A leucine on one of the target's helices marks this site, a hydrophobic spot on a surface otherwise rich in aspartates and lysines. The target is a bacterial stress-response A/B barrel domain-containing protein, and the binder is a 91-residue minibinder.

Target sequence: MDKPLLRHVVLLKFKDESSPEDIQKVEEAFIALKDKISLIKDFEWGTNNSPEGLNKGLTHCFFVTFESEKDRDDYLPHPAHKEFVDLLLPHLDDVTVVDYWAK

Starting binder: GFHKLSEEELENFKLLTPEDRREVEALYREFENNAKNASERKIKNASPKASGAEVMRRVMIAIKFYEAQFYGRVYRVIRRNKERREAAASQ

Here is the predicted structure of the unmutated complex.
């Protein structure tokens, strides 16, 4: 497939005081966005198991793929994304985001 | 940081109709309210053990999420207006 792919990579850390159950609800809600927002071309996630001591405390990676900047820019204000953000923010300690065109 | 409009986006913003401008103003007020409420909640609910720097980091992250939603919606208004103007020009 030769179409350009725009990667939206979200690395995050949850607050120490957030329960595993609350974290699981956030994970499930993020995963569910693929079914609610047709703009998402592909979605992958996992927990950080890097052994090198360079993870900076970031425990989760959510790897979202779009076919264009327009799709990413329409994803961000989407009502389902807003609902997800409202669920995420009470538990979020830190986040780093990287957007790039796949080469 | 803030999502900055390009020079082209700024020029297209100047061409918004009064109706589109009122929509942008409503979007800004929504963002302003969301950011204020989120900031107040995070400060009120902060752990007594959290440092001022930790609280402010969490507040800024929340503001940035709402700001991104605001700019995304403004960009859609600008794009919609541009498409309408282009369609009118081509008949």

All structures and outcomes here are computed predictions, with no binding measurements behind them.

That leucine, target Leu89, meets Ala62, Phe65 and Tyr66 on the binder's third helix, which runs across the site from target Asp93 and Asp94 to Lys70 and Asp74. Each candidate is compared with its parent, the best design so far. Edited residues always belong to the binder.

## Candidate 1: position 76

Glutamine goes in place of Arg76, a third-helix residue that grazes target Asp74 and Pro77. The predicted effect is strongly favorable for binding, and this becomes the parent. Gln76 hydrogen-bonds to Asp74, suggesting that a shorter, neutral donor fits this carboxylate better than a long arginine. Binder Arg73 also ends up near the like charge of target Lys82.

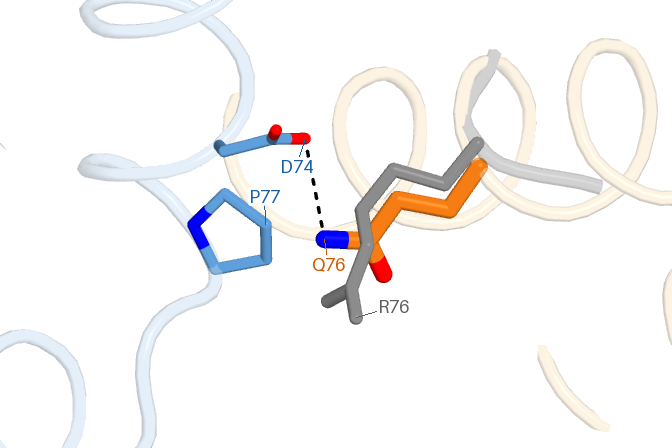
Glutamine (orange) in place of Arg76 (gray), with target Asp74 and Pro77 in blue. Here and below, any dashes link polar atoms that lie close in one sampled model; the text follows the consensus of the predictions, so the two can differ.

## Candidate 2: position 2

Tyrosine goes in place of Phe2, a loop residue with no lasting target contact. Against the parent, the computed outcome is a wash, and the edit is dropped. Tyr2 finds no steady partner either, although binder Arg73 no longer sits near target Lys82.

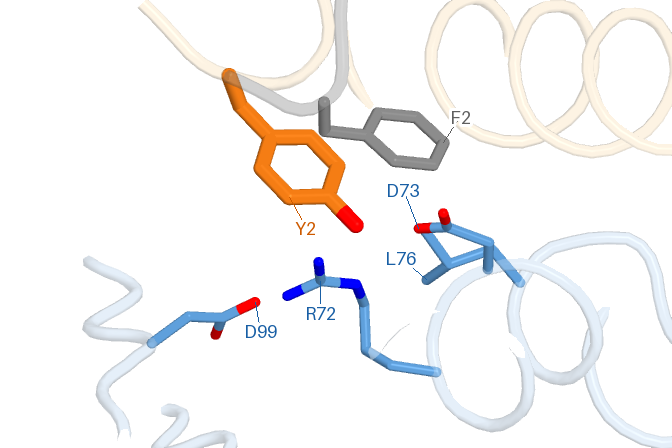
Tyrosine in place of Phe2, with the parent laid onto the new pose and target Arg72, Asp73, Leu76 and Asp99 drawn.

## Candidate 3: positions 57 and 79

The third helix takes phenylalanine in place of Arg57 and valine in place of Arg79. Arg57 forms salt bridges with target Asp93 and Asp94 and hydrogen-bonds to the Asp93 backbone. Arg79 pairs with target Asp74 and lies against Lys70.

Predicted binding strength is far lower than for the parent, which stays. No reliable pose emerges. Losing charge pairs at both ends of the interface is a plausible cause, but neither edit can be blamed alone.

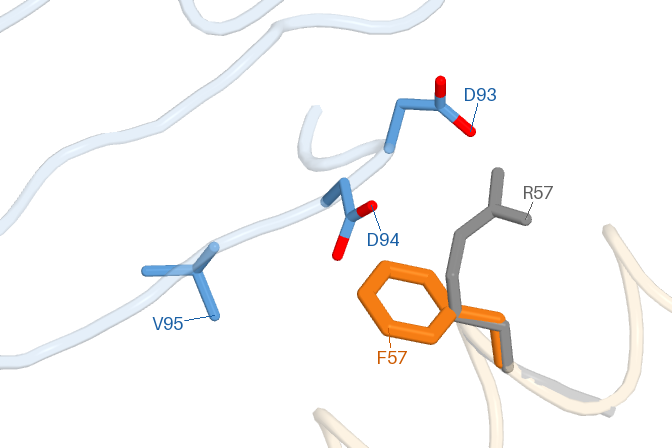
Phenylalanine in place of Arg57, laid onto the parent's pose beside target Asp93, Asp94 and Val95.

## Candidate 4: position 4

Glycine goes in place of Lys4, a loop residue without a stable target partner. The edit seems binding-neutral in the model and is not kept. Gly4 is equally uninvolved, which probably explains the indifference.

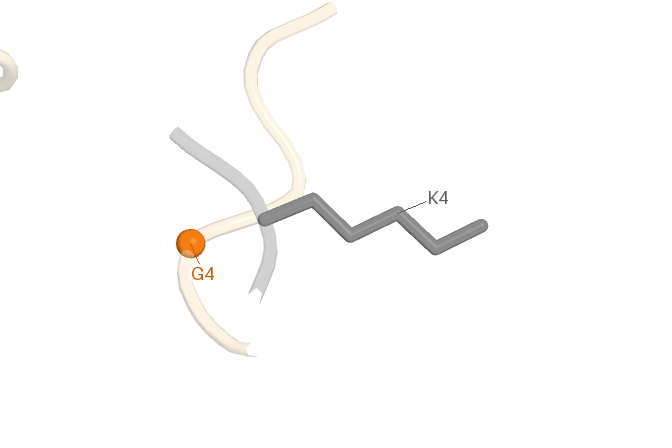
Glycine in place of Lys4, with no target residue near enough to draw.

## Candidate 5: position 58

Phenylalanine goes in place of Arg58, which rests against target Lys15 and Asp93 from the third helix and forms a salt bridge with the latter. The edit appears detrimental to predicted binding, so the parent stands. The ring touches both residues, but the bridge disappears and binder Ile61 loses contact with target Asp94. Asp93 likely needs a polar partner here.

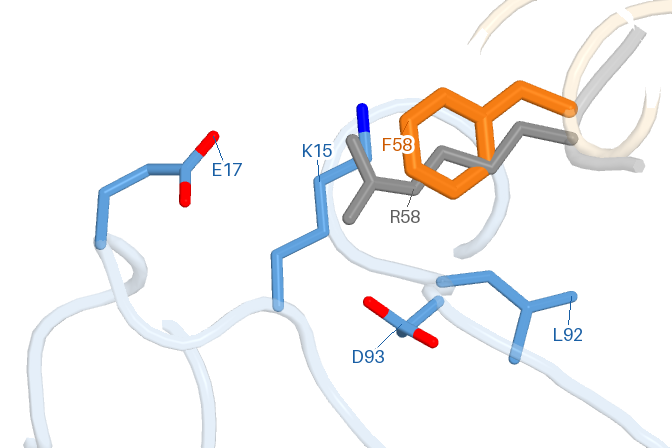
Phenylalanine in place of Arg58, with target Lys15, Glu17, Leu92 and Asp93.

## Candidate 6: positions 61 and 65

The middle of the third helix takes valine in place of Ile61 and serine in place of Phe65. Ile61 lies on target Asp94 and Val95, while Phe65 covers target Val85, Leu89 and Leu92.

The modelled effect is strongly unfavorable for binding, and both edits are dropped. The binder cannot be placed with confidence. Both side chains shrink and one turns polar, so together they probably leave the hydrophobic patch poorly covered.

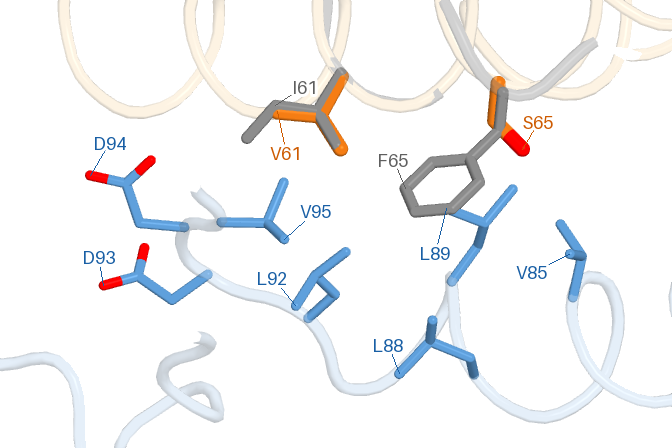
Valine in place of Ile61 and serine in place of Phe65, laid onto the parent's pose near target Val85, Leu89, Leu92, Asp94 and Val95.

## Candidate 7: position 30

Leucine goes in place of Glu30, which forms a salt bridge from the second helix to target Lys82. The predicted outcome relative to the parent is a large loss, so Glu30 stays. The pose becomes uncertain. Leucine cannot pair with lysine, and this lone edit suggests that the charge pair helps position the binder.

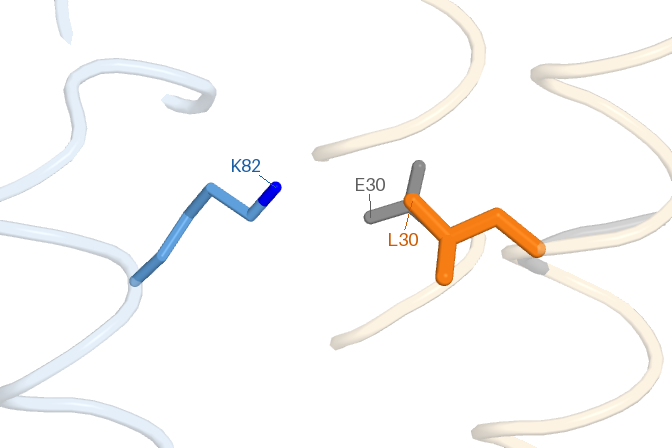
Leucine in place of Glu30, laid onto the parent's pose beside target Lys82.

## Candidate 8: position 75

Lysine goes in place of Tyr75, a third-helix residue leaning on target Asp73. Modelled binding strength is higher than for the parent, and the edit is carried forward. Lys75 keeps the contact and adds a salt bridge to Asp73. That attraction seems to outweigh the new proximity of binder Glu9 to the same negative charge.

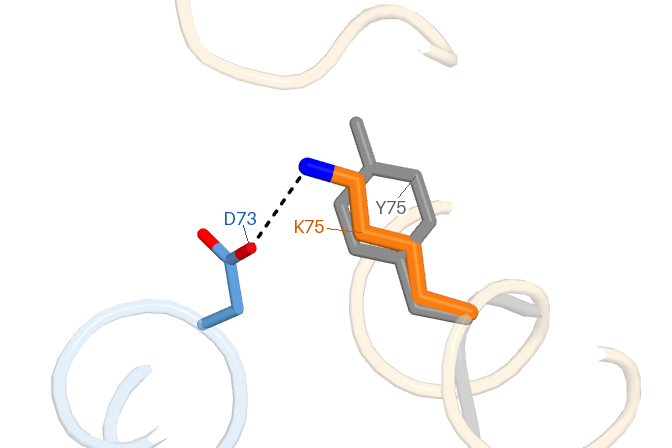
Lysine in place of Tyr75, with target Asp73.

## Candidate 9: position 2

Arginine goes in place of Phe2, which has no steady hold on the target. The edit appears inconsequential for predicted binding and is set aside. Arg2 also lacks a partner, so positive charge alone seems to offer little in this loop.

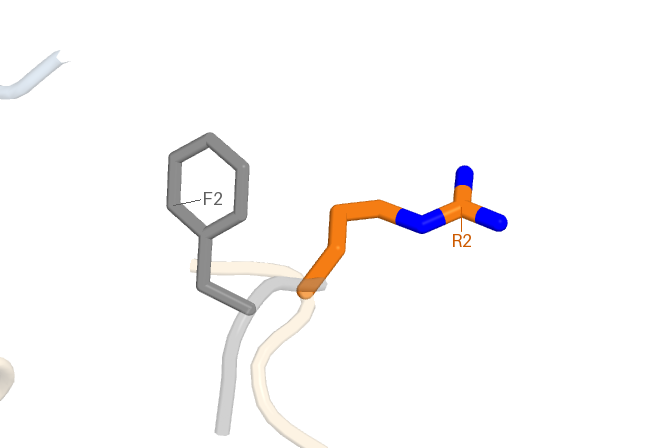
Arginine in place of Phe2, with the parent laid onto the new pose and no target residue in range.

## Candidate 10: position 72

Phenylalanine goes in place of Gly72, where the third helix skims target Asp73 and Pro77. In the model this seems to hurt binding, and glycine stays.

The ring contacts target Asp73, Leu76 and Pro77, but binder Arg73 loses its packing against Pro77, as does binder Lys75 against Asp73. The added bulk probably props the helix away from the target, making new contacts at its neighbors' expense.

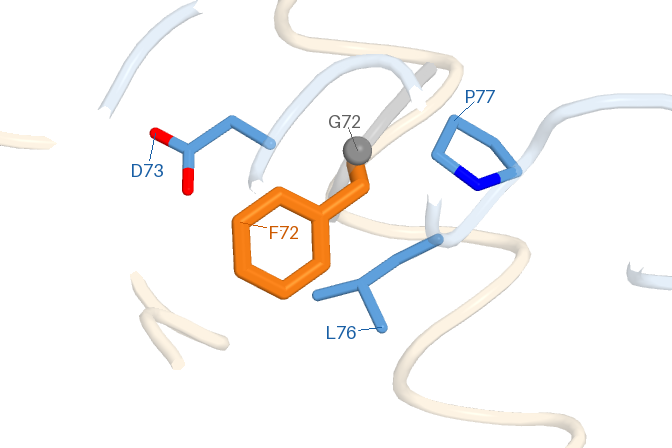
Phenylalanine in place of Gly72, with target Asp73, Leu76 and Pro77.

## Candidate 11: positions 61 and 62

This candidate has histidine in place of Ile61, which touches target Asp94 and Val95, and phenylalanine in place of Ala62, which touches target Leu89. The computed effect is highly unfavorable for binding, and neither is kept. No dependable pose results. A polar ring and a bulky one may crowd a closely fitted surface, though their separate roles are unknown.

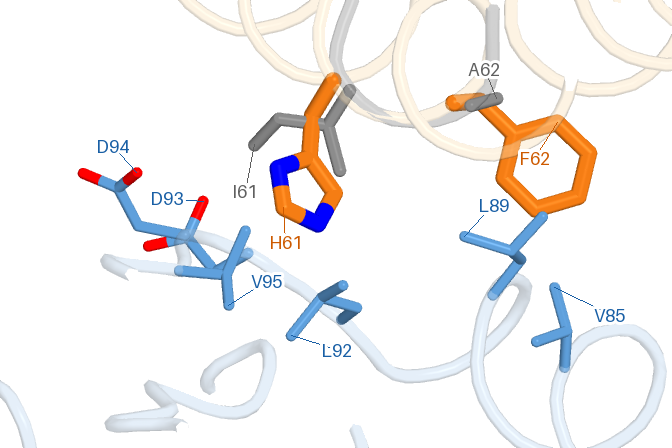
Histidine in place of Ile61 and phenylalanine in place of Ala62, laid onto the parent's pose near target Leu89, Leu92, Asp94 and Val95.

## Candidate 12: position 42

Leucine goes in place of Lys42, a second-helix residue that hydrogen-bonds to the backbone of target Leu89 and sits near target Lys15. Against the parent, the predicted outcome is a gain, making this the new parent. Leu42 only brushes those residues, so the benefit likely comes from removing repulsion between the lysines, even at the price of a hydrogen bond.

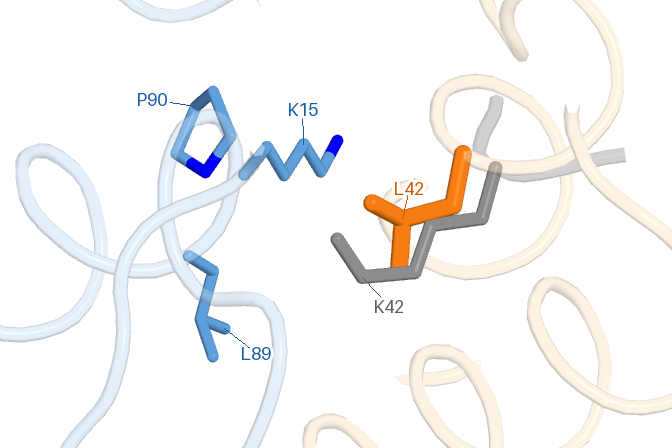
Leucine in place of Lys42, with target Lys15, Leu89 and Pro90.

## Candidate 13: positions 30 and 68

The edits are glutamine in place of Glu30, the partner of target Lys82, and arginine in place of Ala68, which just reaches target Leu76 from the third helix. Computed binding strength falls far below the parent's, and both are dropped.

There is no trustworthy pose to inspect. Losing the Glu30 charge would fit candidate 7, but a long arginine crowded against Leu76 could also be responsible.

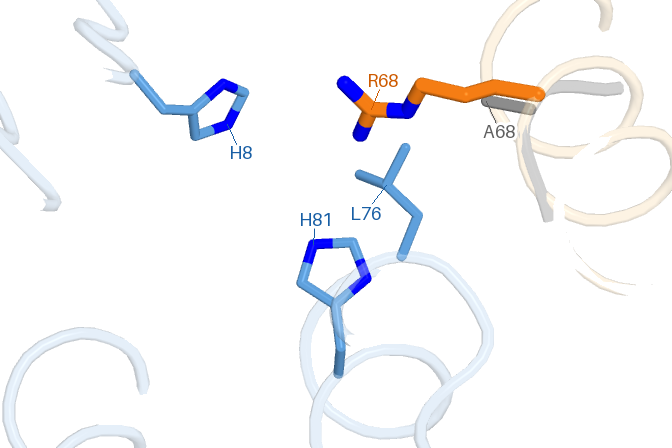
Arginine in place of Ala68, laid onto the parent's pose near target His8, Leu76 and His81.

## Candidate 14: position 47

Histidine goes in place of Ser47, a loop residue in glancing contact with target Glu17. The prediction looks binding-neutral, so serine stays. His47 rests more fully on Glu17, but this peripheral contact apparently adds little.

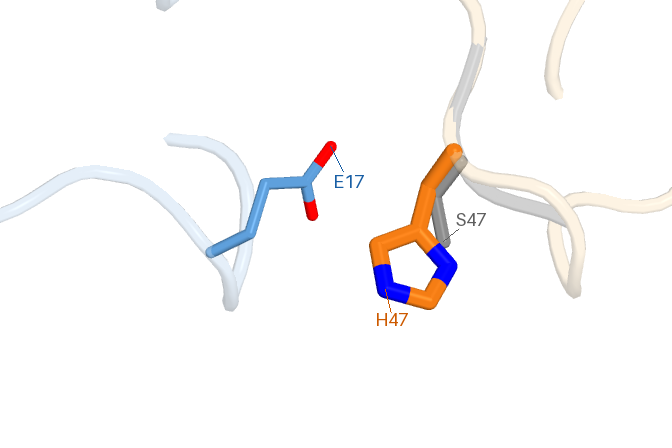
Histidine in place of Ser47, with target Glu17.

## Candidate 15: position 58

Histidine goes in place of Arg58, which pairs with target Asp93 while lying against the like-charged Lys15. The edit appears inconsequential for modelled binding, and the parent is unchanged. His58 touches both residues and hydrogen-bonds to Asp93. Read alongside phenylalanine in candidate 5, this suggests that a polar link to Asp93 matters more than a full charge.

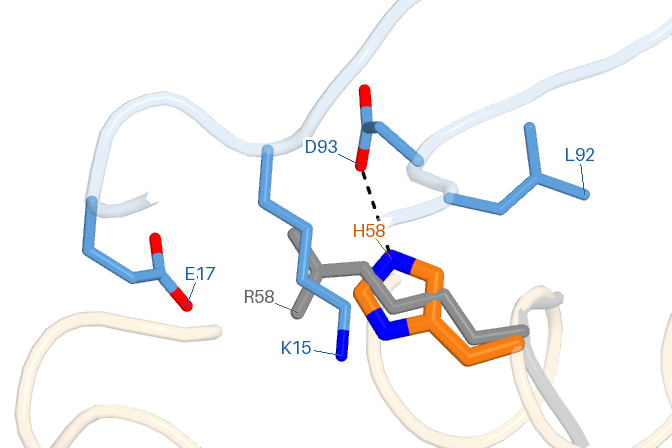
Histidine in place of Arg58, with target Lys15, Glu17, Leu92 and Asp93.

## Candidate 16: positions 65 and 72

Methionine goes in place of Phe65, which covers target Val85, Leu89 and Leu92, and isoleucine in place of Gly72, which skims target Asp73 and Pro77. The predicted effect is strongly unfavorable for binding, and the parent stands.

Met65 retains only Leu89. Ile72 meets target Asp73, Leu76 and Pro77, while binder Gln69 and Lys75 lose packing contacts and binder Gln76 gains a hydrogen bond to the Asp73 backbone. Thinner hydrophobic coverage and crowding like that in candidate 10 may both contribute.

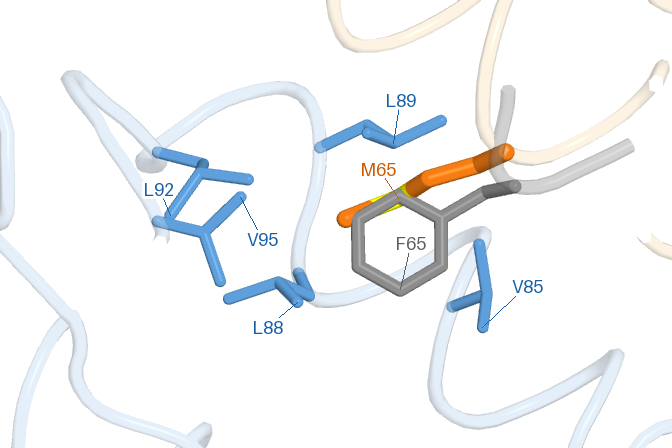
Methionine in place of Phe65, with target Val85, Leu88, Leu89, Leu92 and Val95.

## Candidate 17: positions 38 and 73

Methionine goes in place of Ala38, a second-helix residue with no steady contact, and alanine in place of Arg73, which lies on target Pro77 near Lys82. The computed outcome against the parent is a gain, and both edits are carried forward.

Met38 reaches target Leu89 and Pro90, while Ala73 still touches Pro77 without placing a charge beside Lys82. Binder Arg41 picks up target Pro90 and binder Phe65 adds target Leu88, though binder Gln69 leaves Pro77. Broader hydrophobic coverage, reduced repulsion or both could explain the result.

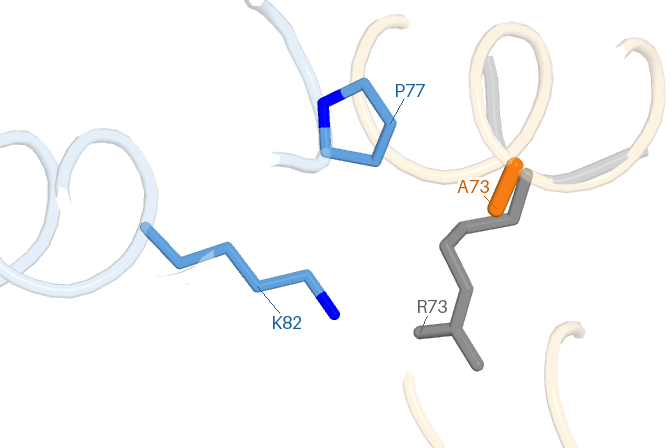
Alanine in place of Arg73, with target Pro77 and Lys82.

## Candidate 18: position 4

Leucine goes in place of Lys4, which has no lasting contact with the target. Predicted binding strength is level with the parent, and lysine stays. Like glycine earlier, leucine engages nothing, suggesting that this position lies outside the interface.

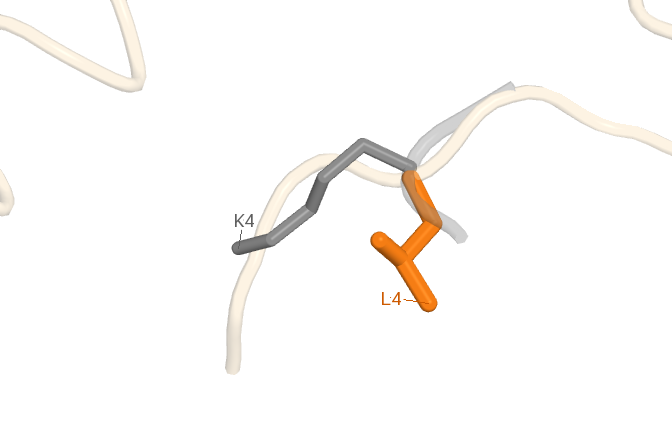
Leucine in place of Lys4, with no target residue close enough to show.

## Candidate 19: positions 8 and 41

Proline goes in place of Glu8, a first-helix residue without a steady target partner, and leucine in place of Arg41, which rests on target Pro90 from the second helix. The pair seems binding-neutral in the model and is not adopted. Pro8 makes no stable contact and Leu41 only grazes Pro90, so the Arg41 contact is probably minor.

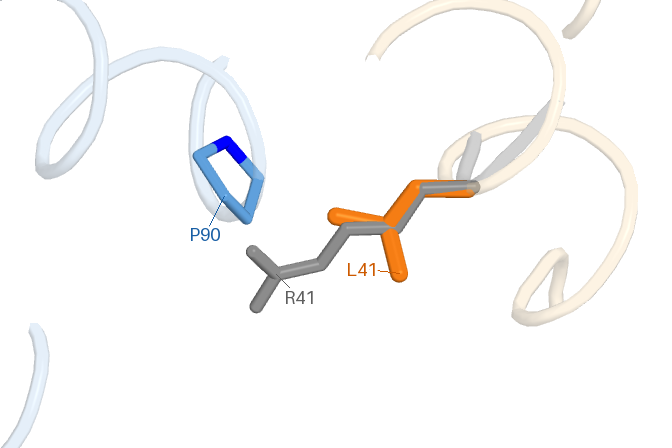
Leucine in place of Arg41, with target Pro90.

## What the target wants from a binder

The best design is candidate 17, which ranks far above the start in predicted binding and has a confidently modelled interface. It carries methionine in place of Ala38, leucine in place of Lys42, alanine in place of Arg73, lysine in place of Tyr75 and glutamine in place of Arg76.

Final binder: GFHKLSEEELENFKLLTPEDRREVEALYREFENNAKNMSERLIKNASPKASGAEVMRRVMIAIKFYEAQFYGAVKQVIRRNKERREAAASQ

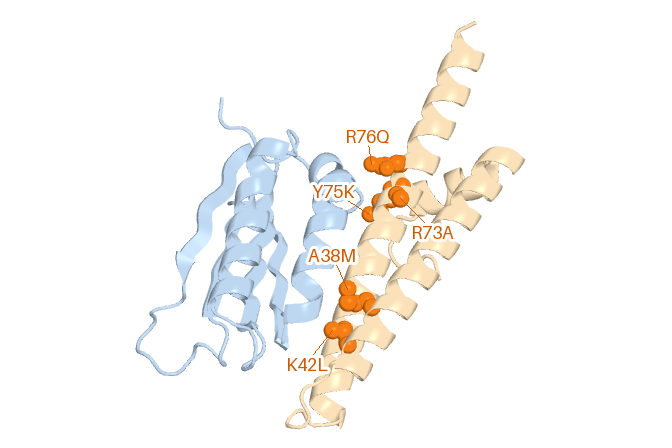
The final complex, with the target pale blue, the binder pale orange and side chains that differ from the start as orange spheres.

The predictions favor a hydrophobic center over target Val85, Leu88, Leu89, Pro90, Leu92 and Val95. The binder supplies it with a branched aliphatic residue at 61, a small one at 62, an aromatic ring at 65 and methionine at 38, although the evidence for each comes from paired edits. Binder Tyr66, never varied, also covers Leu89 and hydrogen-bonds to target Asp86.

Around that center, they favor matched polar partners: glutamate at binder position 30 for target Lys82, arginine or histidine at 58 for Asp93, lysine at 75 for Asp73 and glutamine at 76 for Asp74. Binder Arg57 and Arg79, tested only together, appear worth keeping for their salt bridges to target aspartates.

They argue against bulk at binder position 72, hydrophobic replacements at 30 or 58, and positive charge at 42, and perhaps at 73, where target lysines lie close. The edits tried at loop positions 2, 4 and 47 leave predicted binding about where it is.